# Mutating a minibinder against a Weissella NlpC/P60 family protein

Target, an NlpC/P60 family protein from Weissella: MPFKIEPGRVVHFNDFDQADAEILFEPPVADKPVQITASNFARKTTGARIQRTMLQMIMENICERLTVILEEVLDVPYLKDGQSVDKGFDTGGLIQYMFNKVVGVGFPHEVGEQMKSVTQFQVSEALPGDLLVWGSALLPTTAGIYIGGGKYVTVDVFTEKVTIKSISRKWLPDFVGAIR

Starting minibinder, 73 residues: SQAEFVKILERLLRIIPKSKDYSIEEIEEKLSPDEREVFQGLRPLMSSGPPDSKEAFLKFLKSLLYVFGVPDQ

Here is the predicted structure of the unmutated complex.
Amino acid sequence: MPFKIEPGRVVHFNDFDQADAEILFEPPVADKPVQITASNFARKTTGARIQRTMLQMIMENICERLTVILEEVLDVPYLKDGQSVDKGFDTGGLIQYMFNKVVGVGFPHEVGEQMKSVTQFQVSEALPGDLLVWGSALLPTTAGIYIGGGKYVTVDVFTEKVTIKSISRKWLPDFVGAIR
Amino acid sequence: SQAEFVKILERLLRIIPKSKDYSIEEIEEKLSPDEREVFQGLRPLMSSGPPDSKEAFLKFLKSLLYVFGVPDQ
């Protein structure tokens, strides 16, 4: 399978994490008067550097796990109430399986209950491994796991199997959730 | 380095349960400067989640160790 999730290229619809890191990491500008002390700049830069490095390490490992798990689950056929590679998946079962394998968290089978198990984020804040849901907790229409690059994995109704799909700019997820 | 980061996560898992009231000051007093910066950097990653609670943070740490391939701690 040639698909690979790139941790150093966490692609969000608006590149939120990269923009924040650049702002906090910018070196001193020589063309301005020295109004900002070196200690204030160093403290600010050091804090941002540490947090960016931690996030990068975390995402590199999540993306490695996602890559391995995607190879296992892609093209596995739909099965109502399915929760395993060898028998098949429905959408809730796929998400349950992937969250357990990627971040070590047990999920209930039902997507609506999964939504209660996570913290909600803005769509612009989505990271690889996050839960995406269209619809509501009472009536989710589709759901999947974000894999970066504007793409997610789900059980597709047309192919009747685990499939990678692109997020439509016209129909963004109503819910993004994560354990963070 | 990732190995050093993992060691710090493991140390946080040993220290935080012993804090009586999840006192940030008490916890930070037991940490080296590098460990303290990691602790301070991790807490904002939960900024949209539940209130700053010992149980929530410990659950997060255990998930992070799992992500780095550290068996059940």

The site on the target comprised a helical face bearing Met54, Met57, Ile58, Asn61 and Arg65, a helix end around Val103, and loop residues including Arg180. The binder met it mainly with helix 4, supported by helices 1 and 3. All structures and outcomes here were computed, not measured in an assay. Below, mutated residues belong to the binder and their contact partners to the target.

1. In helix 4, alanine 56, which had no steady partner, was mutated to arginine, and valine 67, which touched Asn61, Ile62 and Val103, to isoleucine. The likely effect was stronger predicted binding, and both mutations were kept. Arg56 hydrogen-bonded to Thr119 and the Arg180 backbone, while Ile67 retained valine's partners. Either the new bonds or the extra hydrophobic bulk may have helped.

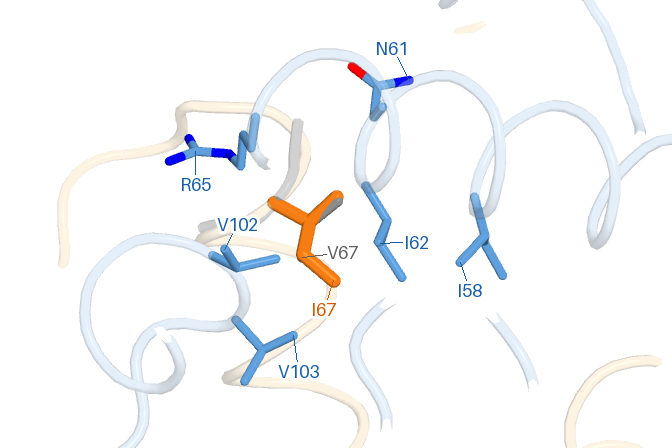
Valine 67 to isoleucine near Asn61, Ile62 and Val103, with the old side chain gray, the new one orange and target residues blue. Throughout, dashed lines are the polar contacts of just the one model drawn; the text follows the consensus of the predictions, so the two can differ.

2. In helix 4, phenylalanine 60, against Arg180, was mutated to tyrosine, and leucine 64, against Ile58, to isoleucine. This binder was predicted to stick about as well as the best design so far, and was not kept. Tyr60 added Ile179, but binder Arg56 lost Thr119, so gain and loss may have cancelled.

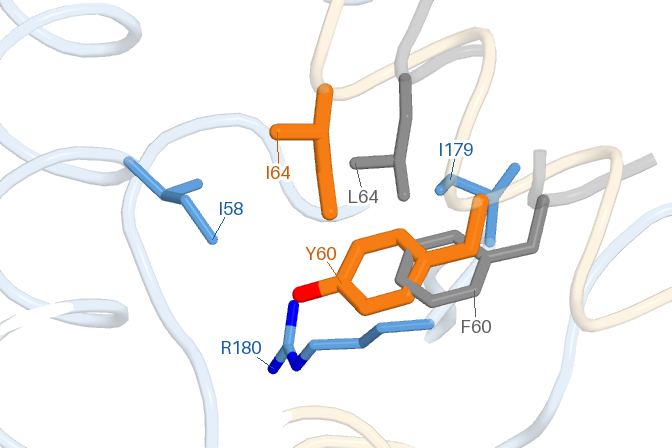
Phenylalanine 60 to tyrosine and leucine 64 to isoleucine, with target Ile58, Ile179 and Arg180.

3. Arginine 56, bonded to Thr119 and Arg180, was mutated to asparagine, and phenylalanine 68, on helix 4 against Met57, Ile58 and Asn61, to leucine. Predicted binding trailed far behind the best design so far. The binder could not be placed reliably, though both shorter side chains may have fallen short of their partners.

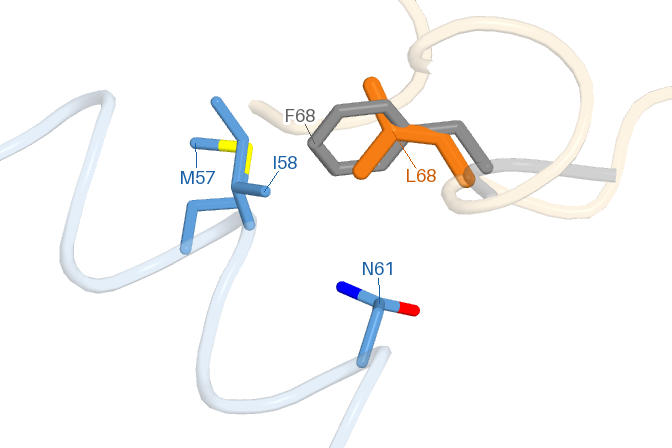
Phenylalanine 68 to leucine, with target Met57, Ile58 and Asn61.

4. Lysine 59 in helix 4, which touched Ile179 and bonded to the Ser117 backbone, was mutated to valine, and loop glycine 69, which grazed Arg65, to leucine. The computed effect was weaker binding. Val59 only brushed Ile179, Leu69 found no steady partner, and binder Arg56 lost its bond to Arg180. The missing hydrogen bonds plausibly outweighed contacts gained elsewhere.

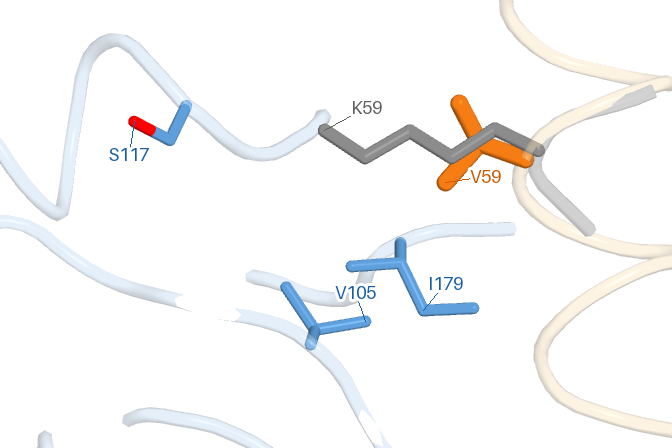
Lysine 59 to valine, with target Val105, Ser117 and Ile179.

5. Phenylalanine 60, against Arg180, was mutated to isoleucine, and phenylalanine 68, against Met57, Ile58 and Asn61, to methionine. The binder was expected to stick worse than the best design so far. Met68 lost Met57, and binder Met46 and Arg56 lost loop contacts. Broad rings may cover these surfaces better.

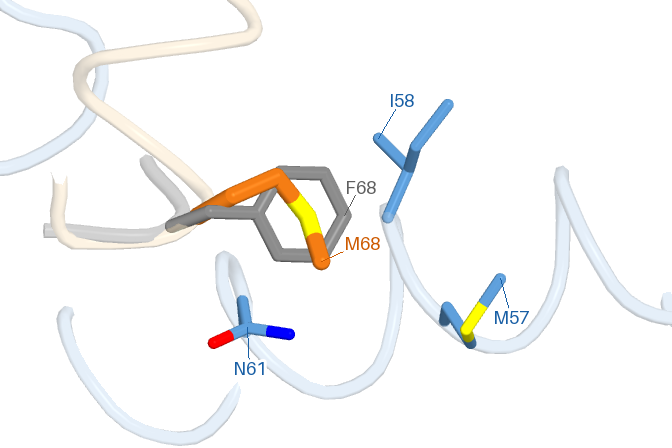
Phenylalanine 68 to methionine, with target Met57, Ile58 and Asn61.

6. Phenylalanine 5 in helix 1, against Met54 and Met57, was mutated to histidine, and tyrosine 66 in helix 4, bonded to Arg65 and the Asn100 and Lys101 backbones, to phenylalanine. Modelled binding resembled that of the best design so far, which stayed in place. Both new rings kept their packing, although Phe66 lacked the hydroxyl's bonds. Those bonds were perhaps dispensable, or offset by new contacts elsewhere.

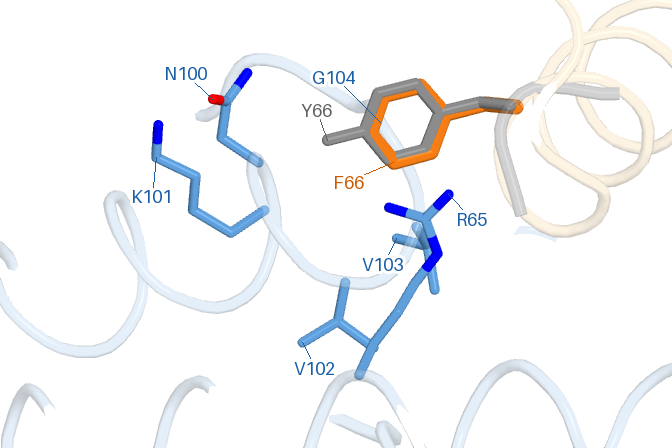
Tyrosine 66 to phenylalanine, with target Arg65 and Asn100 through Gly104.

7. Glutamate 37 in helix 3, which grazed Ile50, was mutated to leucine, and phenylalanine 60, against Arg180, to tyrosine. The predicted effect was stronger binding, and both were carried forward. Leu37 settled against Ile50, Tyr60 stayed on Arg180, and binder Gln2 bonded to Asn61. Leucine probably suited a nonpolar neighbor better than a charge did, though neither mutation was tested alone.

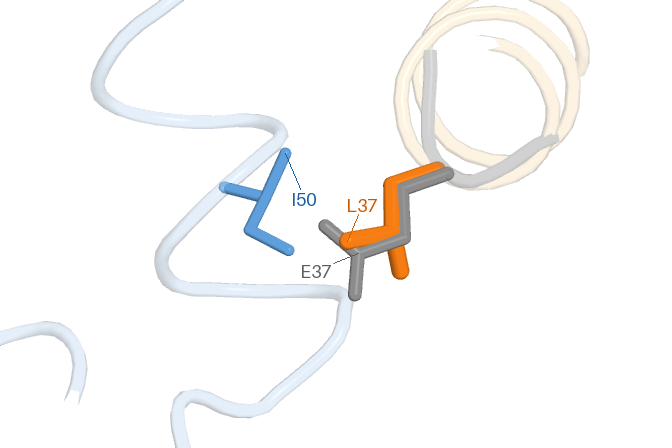
Glutamate 37 to leucine, with target Ile50.

8. Phenylalanine 5, against Met54 and Met57, was mutated to methionine, and glycine 41 in helix 3, just reaching Gln51 and Met54, to isoleucine. This binder was predicted to hold less well than the best design so far. Ile41 met Ile50, Gln51 and Met54, but binder Leu45 lost Gln51. The added bulk may have crowded the helix, or the ring at position 5 was missed.

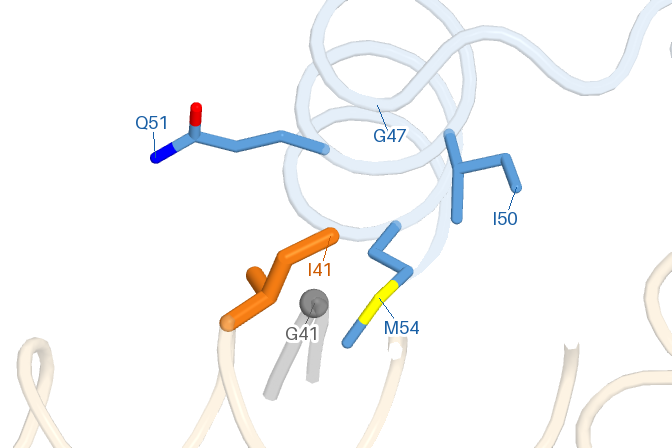
Glycine 41 to isoleucine, with target Ile50, Gln51 and Met54.

9. Valine 38 in helix 3, against Met54, was mutated to threonine, and arginine 56, bonded to Thr119 and Arg180, to methionine. Computed binding fell far below that of the best design so far. Both replacements made only glancing contact. Methionine cannot replace arginine's hydrogen bonds, and polar threonine may have suited Met54 poorly.

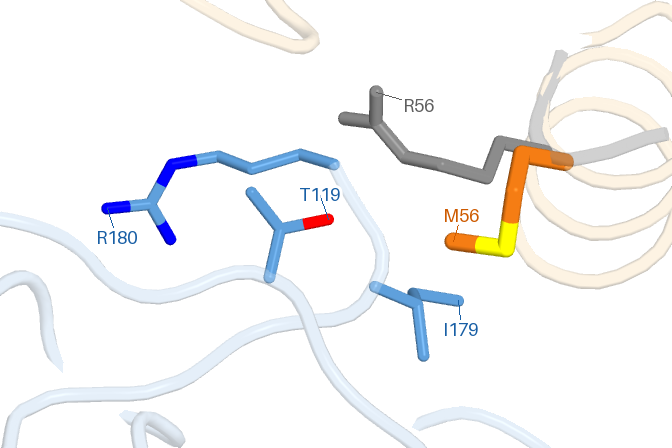
Arginine 56 to methionine, with target Thr119, Ile179 and Arg180.

10. Serine 63 in helix 4, bonded to the Val103 backbone, was mutated to alanine, and phenylalanine 68, against Met57, Ile58 and Asn61, to leucine. The expected effect was much weaker binding. Ala63 lost the bond, Leu68 lost Ile58, and binder Tyr66 loosened its hold on Arg65 and Lys101. Either mutation could have unsettled helix 4.

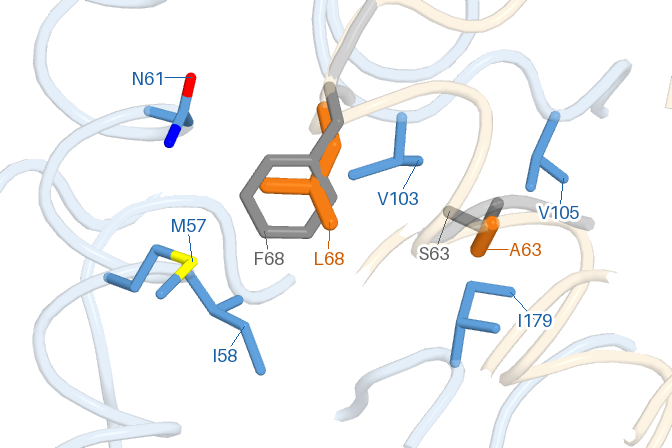
Serine 63 to alanine and phenylalanine 68 to leucine, with target Met57, Ile58, Asn61 and Val103.

11. Leucine 42 in helix 3, against Met54, was mutated to valine, and serine 63, bonded to Val103, to isoleucine. The binder was predicted to stick far worse than the best design so far. Its position was too uncertain to assign contacts, but isoleucine lacks serine's hydroxyl and may not have fitted so near the target backbone.

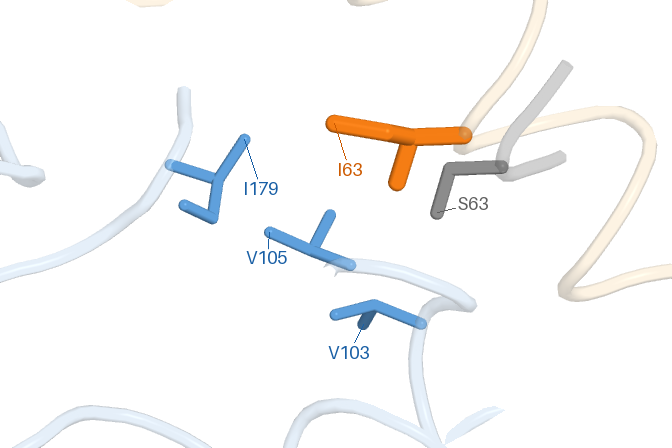
Serine 63 to isoleucine, with target Val103, Val105 and Ile179.

12. In helix 3, valine 38, against Met54, was mutated to histidine, and proline 44, which grazed Gln51, to glycine. Predicted binding surpassed that of the best design so far, and both were kept. His38 spanned Ile50 and Met54, and the backbone of binder Gly41 bonded to Gln51. The ring's reach may have helped, as may a helix freed of proline.

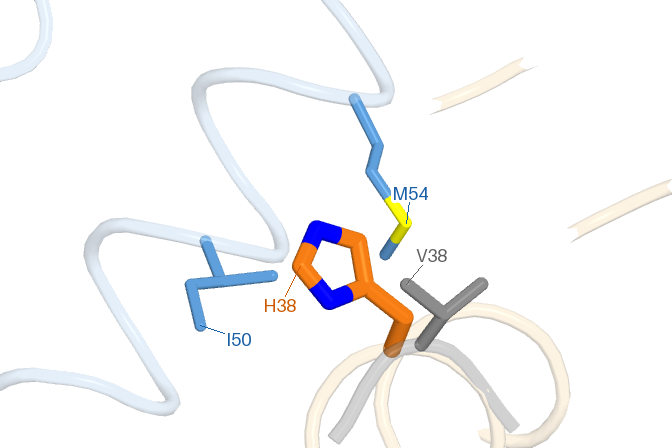
Valine 38 to histidine, with target Ile50 and Met54.

13. Glycine 41, bonded through its backbone to Gln51, was mutated to alanine, and leucine 64, against Ile58, to valine. Modelled binding became neither clearly stronger nor weaker, and the variant was set aside. Ala41 kept the bond and nestled against Ile50, Gln51 and Met54, while Val64 still reached Ile58. Both modest size changes were apparently tolerated.

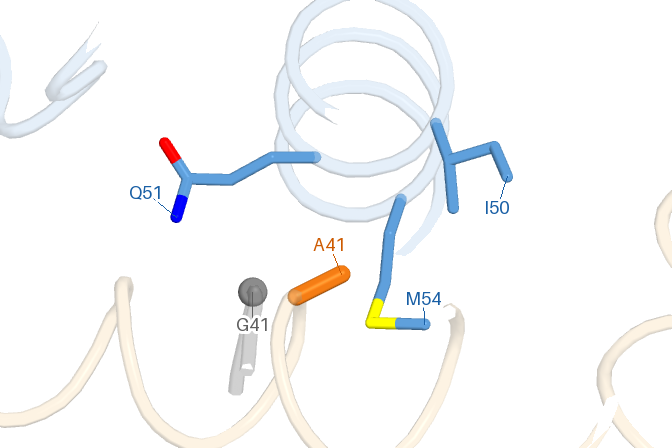
Glycine 41 to alanine, with target Ile50, Gln51 and Met54.

14. Phenylalanine 5, now against Met54, Met57 and Ile58, was mutated to leucine, and tyrosine 60, against Ile179 and Arg180, to aspartate. This binder was expected to hold far worse than the best design so far. No dependable arrangement emerged. Any attraction between aspartate and Arg180 seemingly could not repay the loss of two rings.

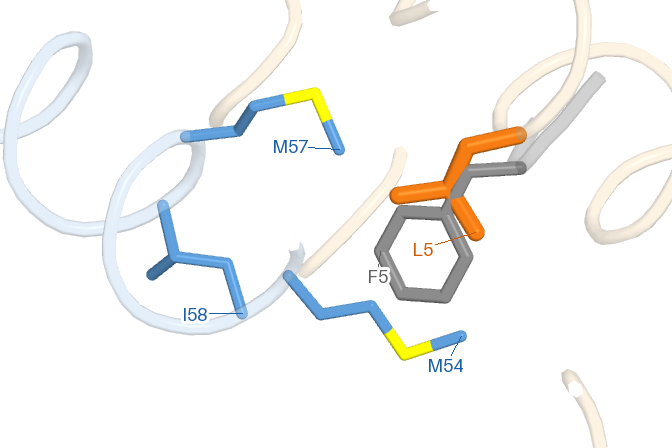
Phenylalanine 5 to leucine, with target Met54, Met57 and Ile58.

15. Tyrosine 60, against Ile179 and Arg180, was mutated to phenylalanine, and tyrosine 66, spread over Arg65 and Lys101 through Gly104, to arginine. Computed binding lagged far behind the best design so far. Phe60 lost Ile179, and the Arg66 side chain held only Gly104. Since Phe60 had served in earlier designs, the likelier cause was exchanging a ring for a positive charge beside target Arg65 and Lys101.

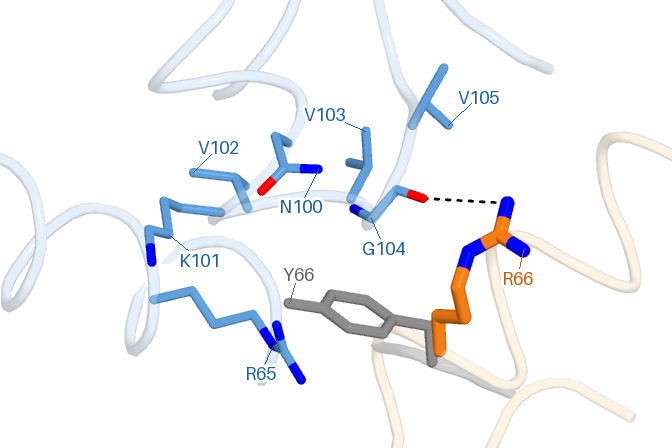
Tyrosine 66 to arginine, with target Arg65 and Asn100 through Val105.

16. Phenylalanine 5, against Met54, Met57 and Ile58, was mutated to valine, and leucine 64, against Ile58, to methionine. The predicted effect was far weaker binding. Met64 kept Ile58, but Val5 reached only Met57, and binder Gly41, Arg56 and Tyr60 lost contacts. Valine was probably too small for this hydrophobic patch, though methionine may have contributed.

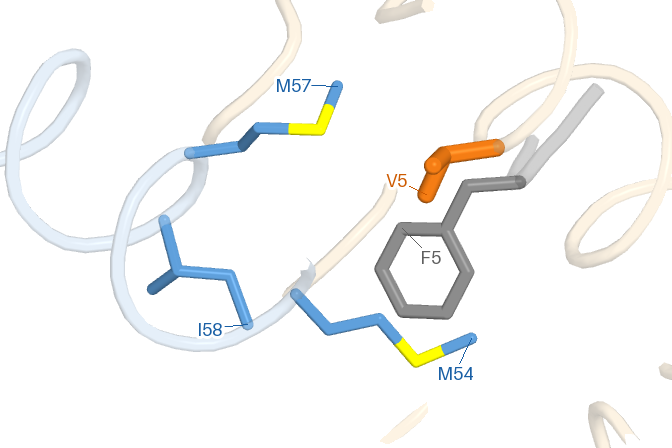
Phenylalanine 5 to valine, with target Met54, Met57 and Ile58.

17. Glutamine 2 in helix 1, bonded to Asn61, and leucine 45 in helix 3, against Gln51 and Leu55, were both mutated to tyrosine. The binder was predicted to stick much worse than the best design so far. Its placement was unreliable, so contacts could not explain the result; crowding by either ring was one possibility.

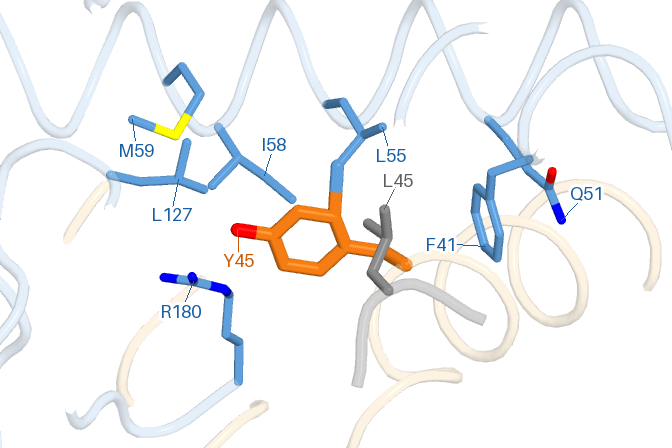
Leucine 45 to tyrosine, with target Gln51, Leu55 and Ile58.

Variant 12 was the best overall, with far better predicted binding than the start and a confidently modelled interface. It carried the new residues Leu37, His38, Gly44, Arg56, Tyr60 and Ile67.

Final sequence: SQAEFVKILERLLRIIPKSKDYSIEEIEEKLSPDERLHFQGLRGLMSSGPPDSKERFLKYLKSLLYIFGVPDQ

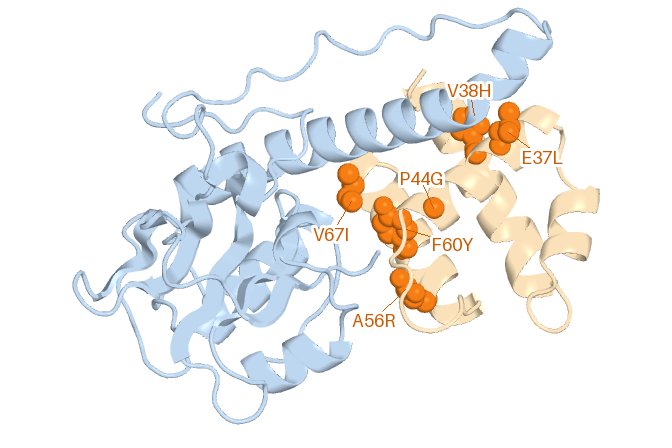
The final complex, with the target pale blue, the binder pale orange and side chains that differ from the start as orange spheres.

The predictions favor a binder whose helix 4 combines packing with hydrogen bonds. That means rings at position 60 against target Ile179 and Arg180, at 66 against target Arg65 and Lys101 through Gly104, and at 68 against target Met57 and Ile58, with aliphatic residues at 64 and 67. Binder Arg56, Lys59 and Ser63 supply bonds to the target backbone. Around target Ile50 and Met54, the predictions favor a ring at binder position 5, leucine at 37, histidine at 38 and small residues at 41 and 44, with Leu42 and Leu45 retained.

They disfavor removing the rings, shortening Arg56 or Lys59, replacing Ser63, adding much bulk at 41 or 45, and placing aspartate at 60 or arginine at 66. Because mutations came in pairs, each single-position preference remains an inference.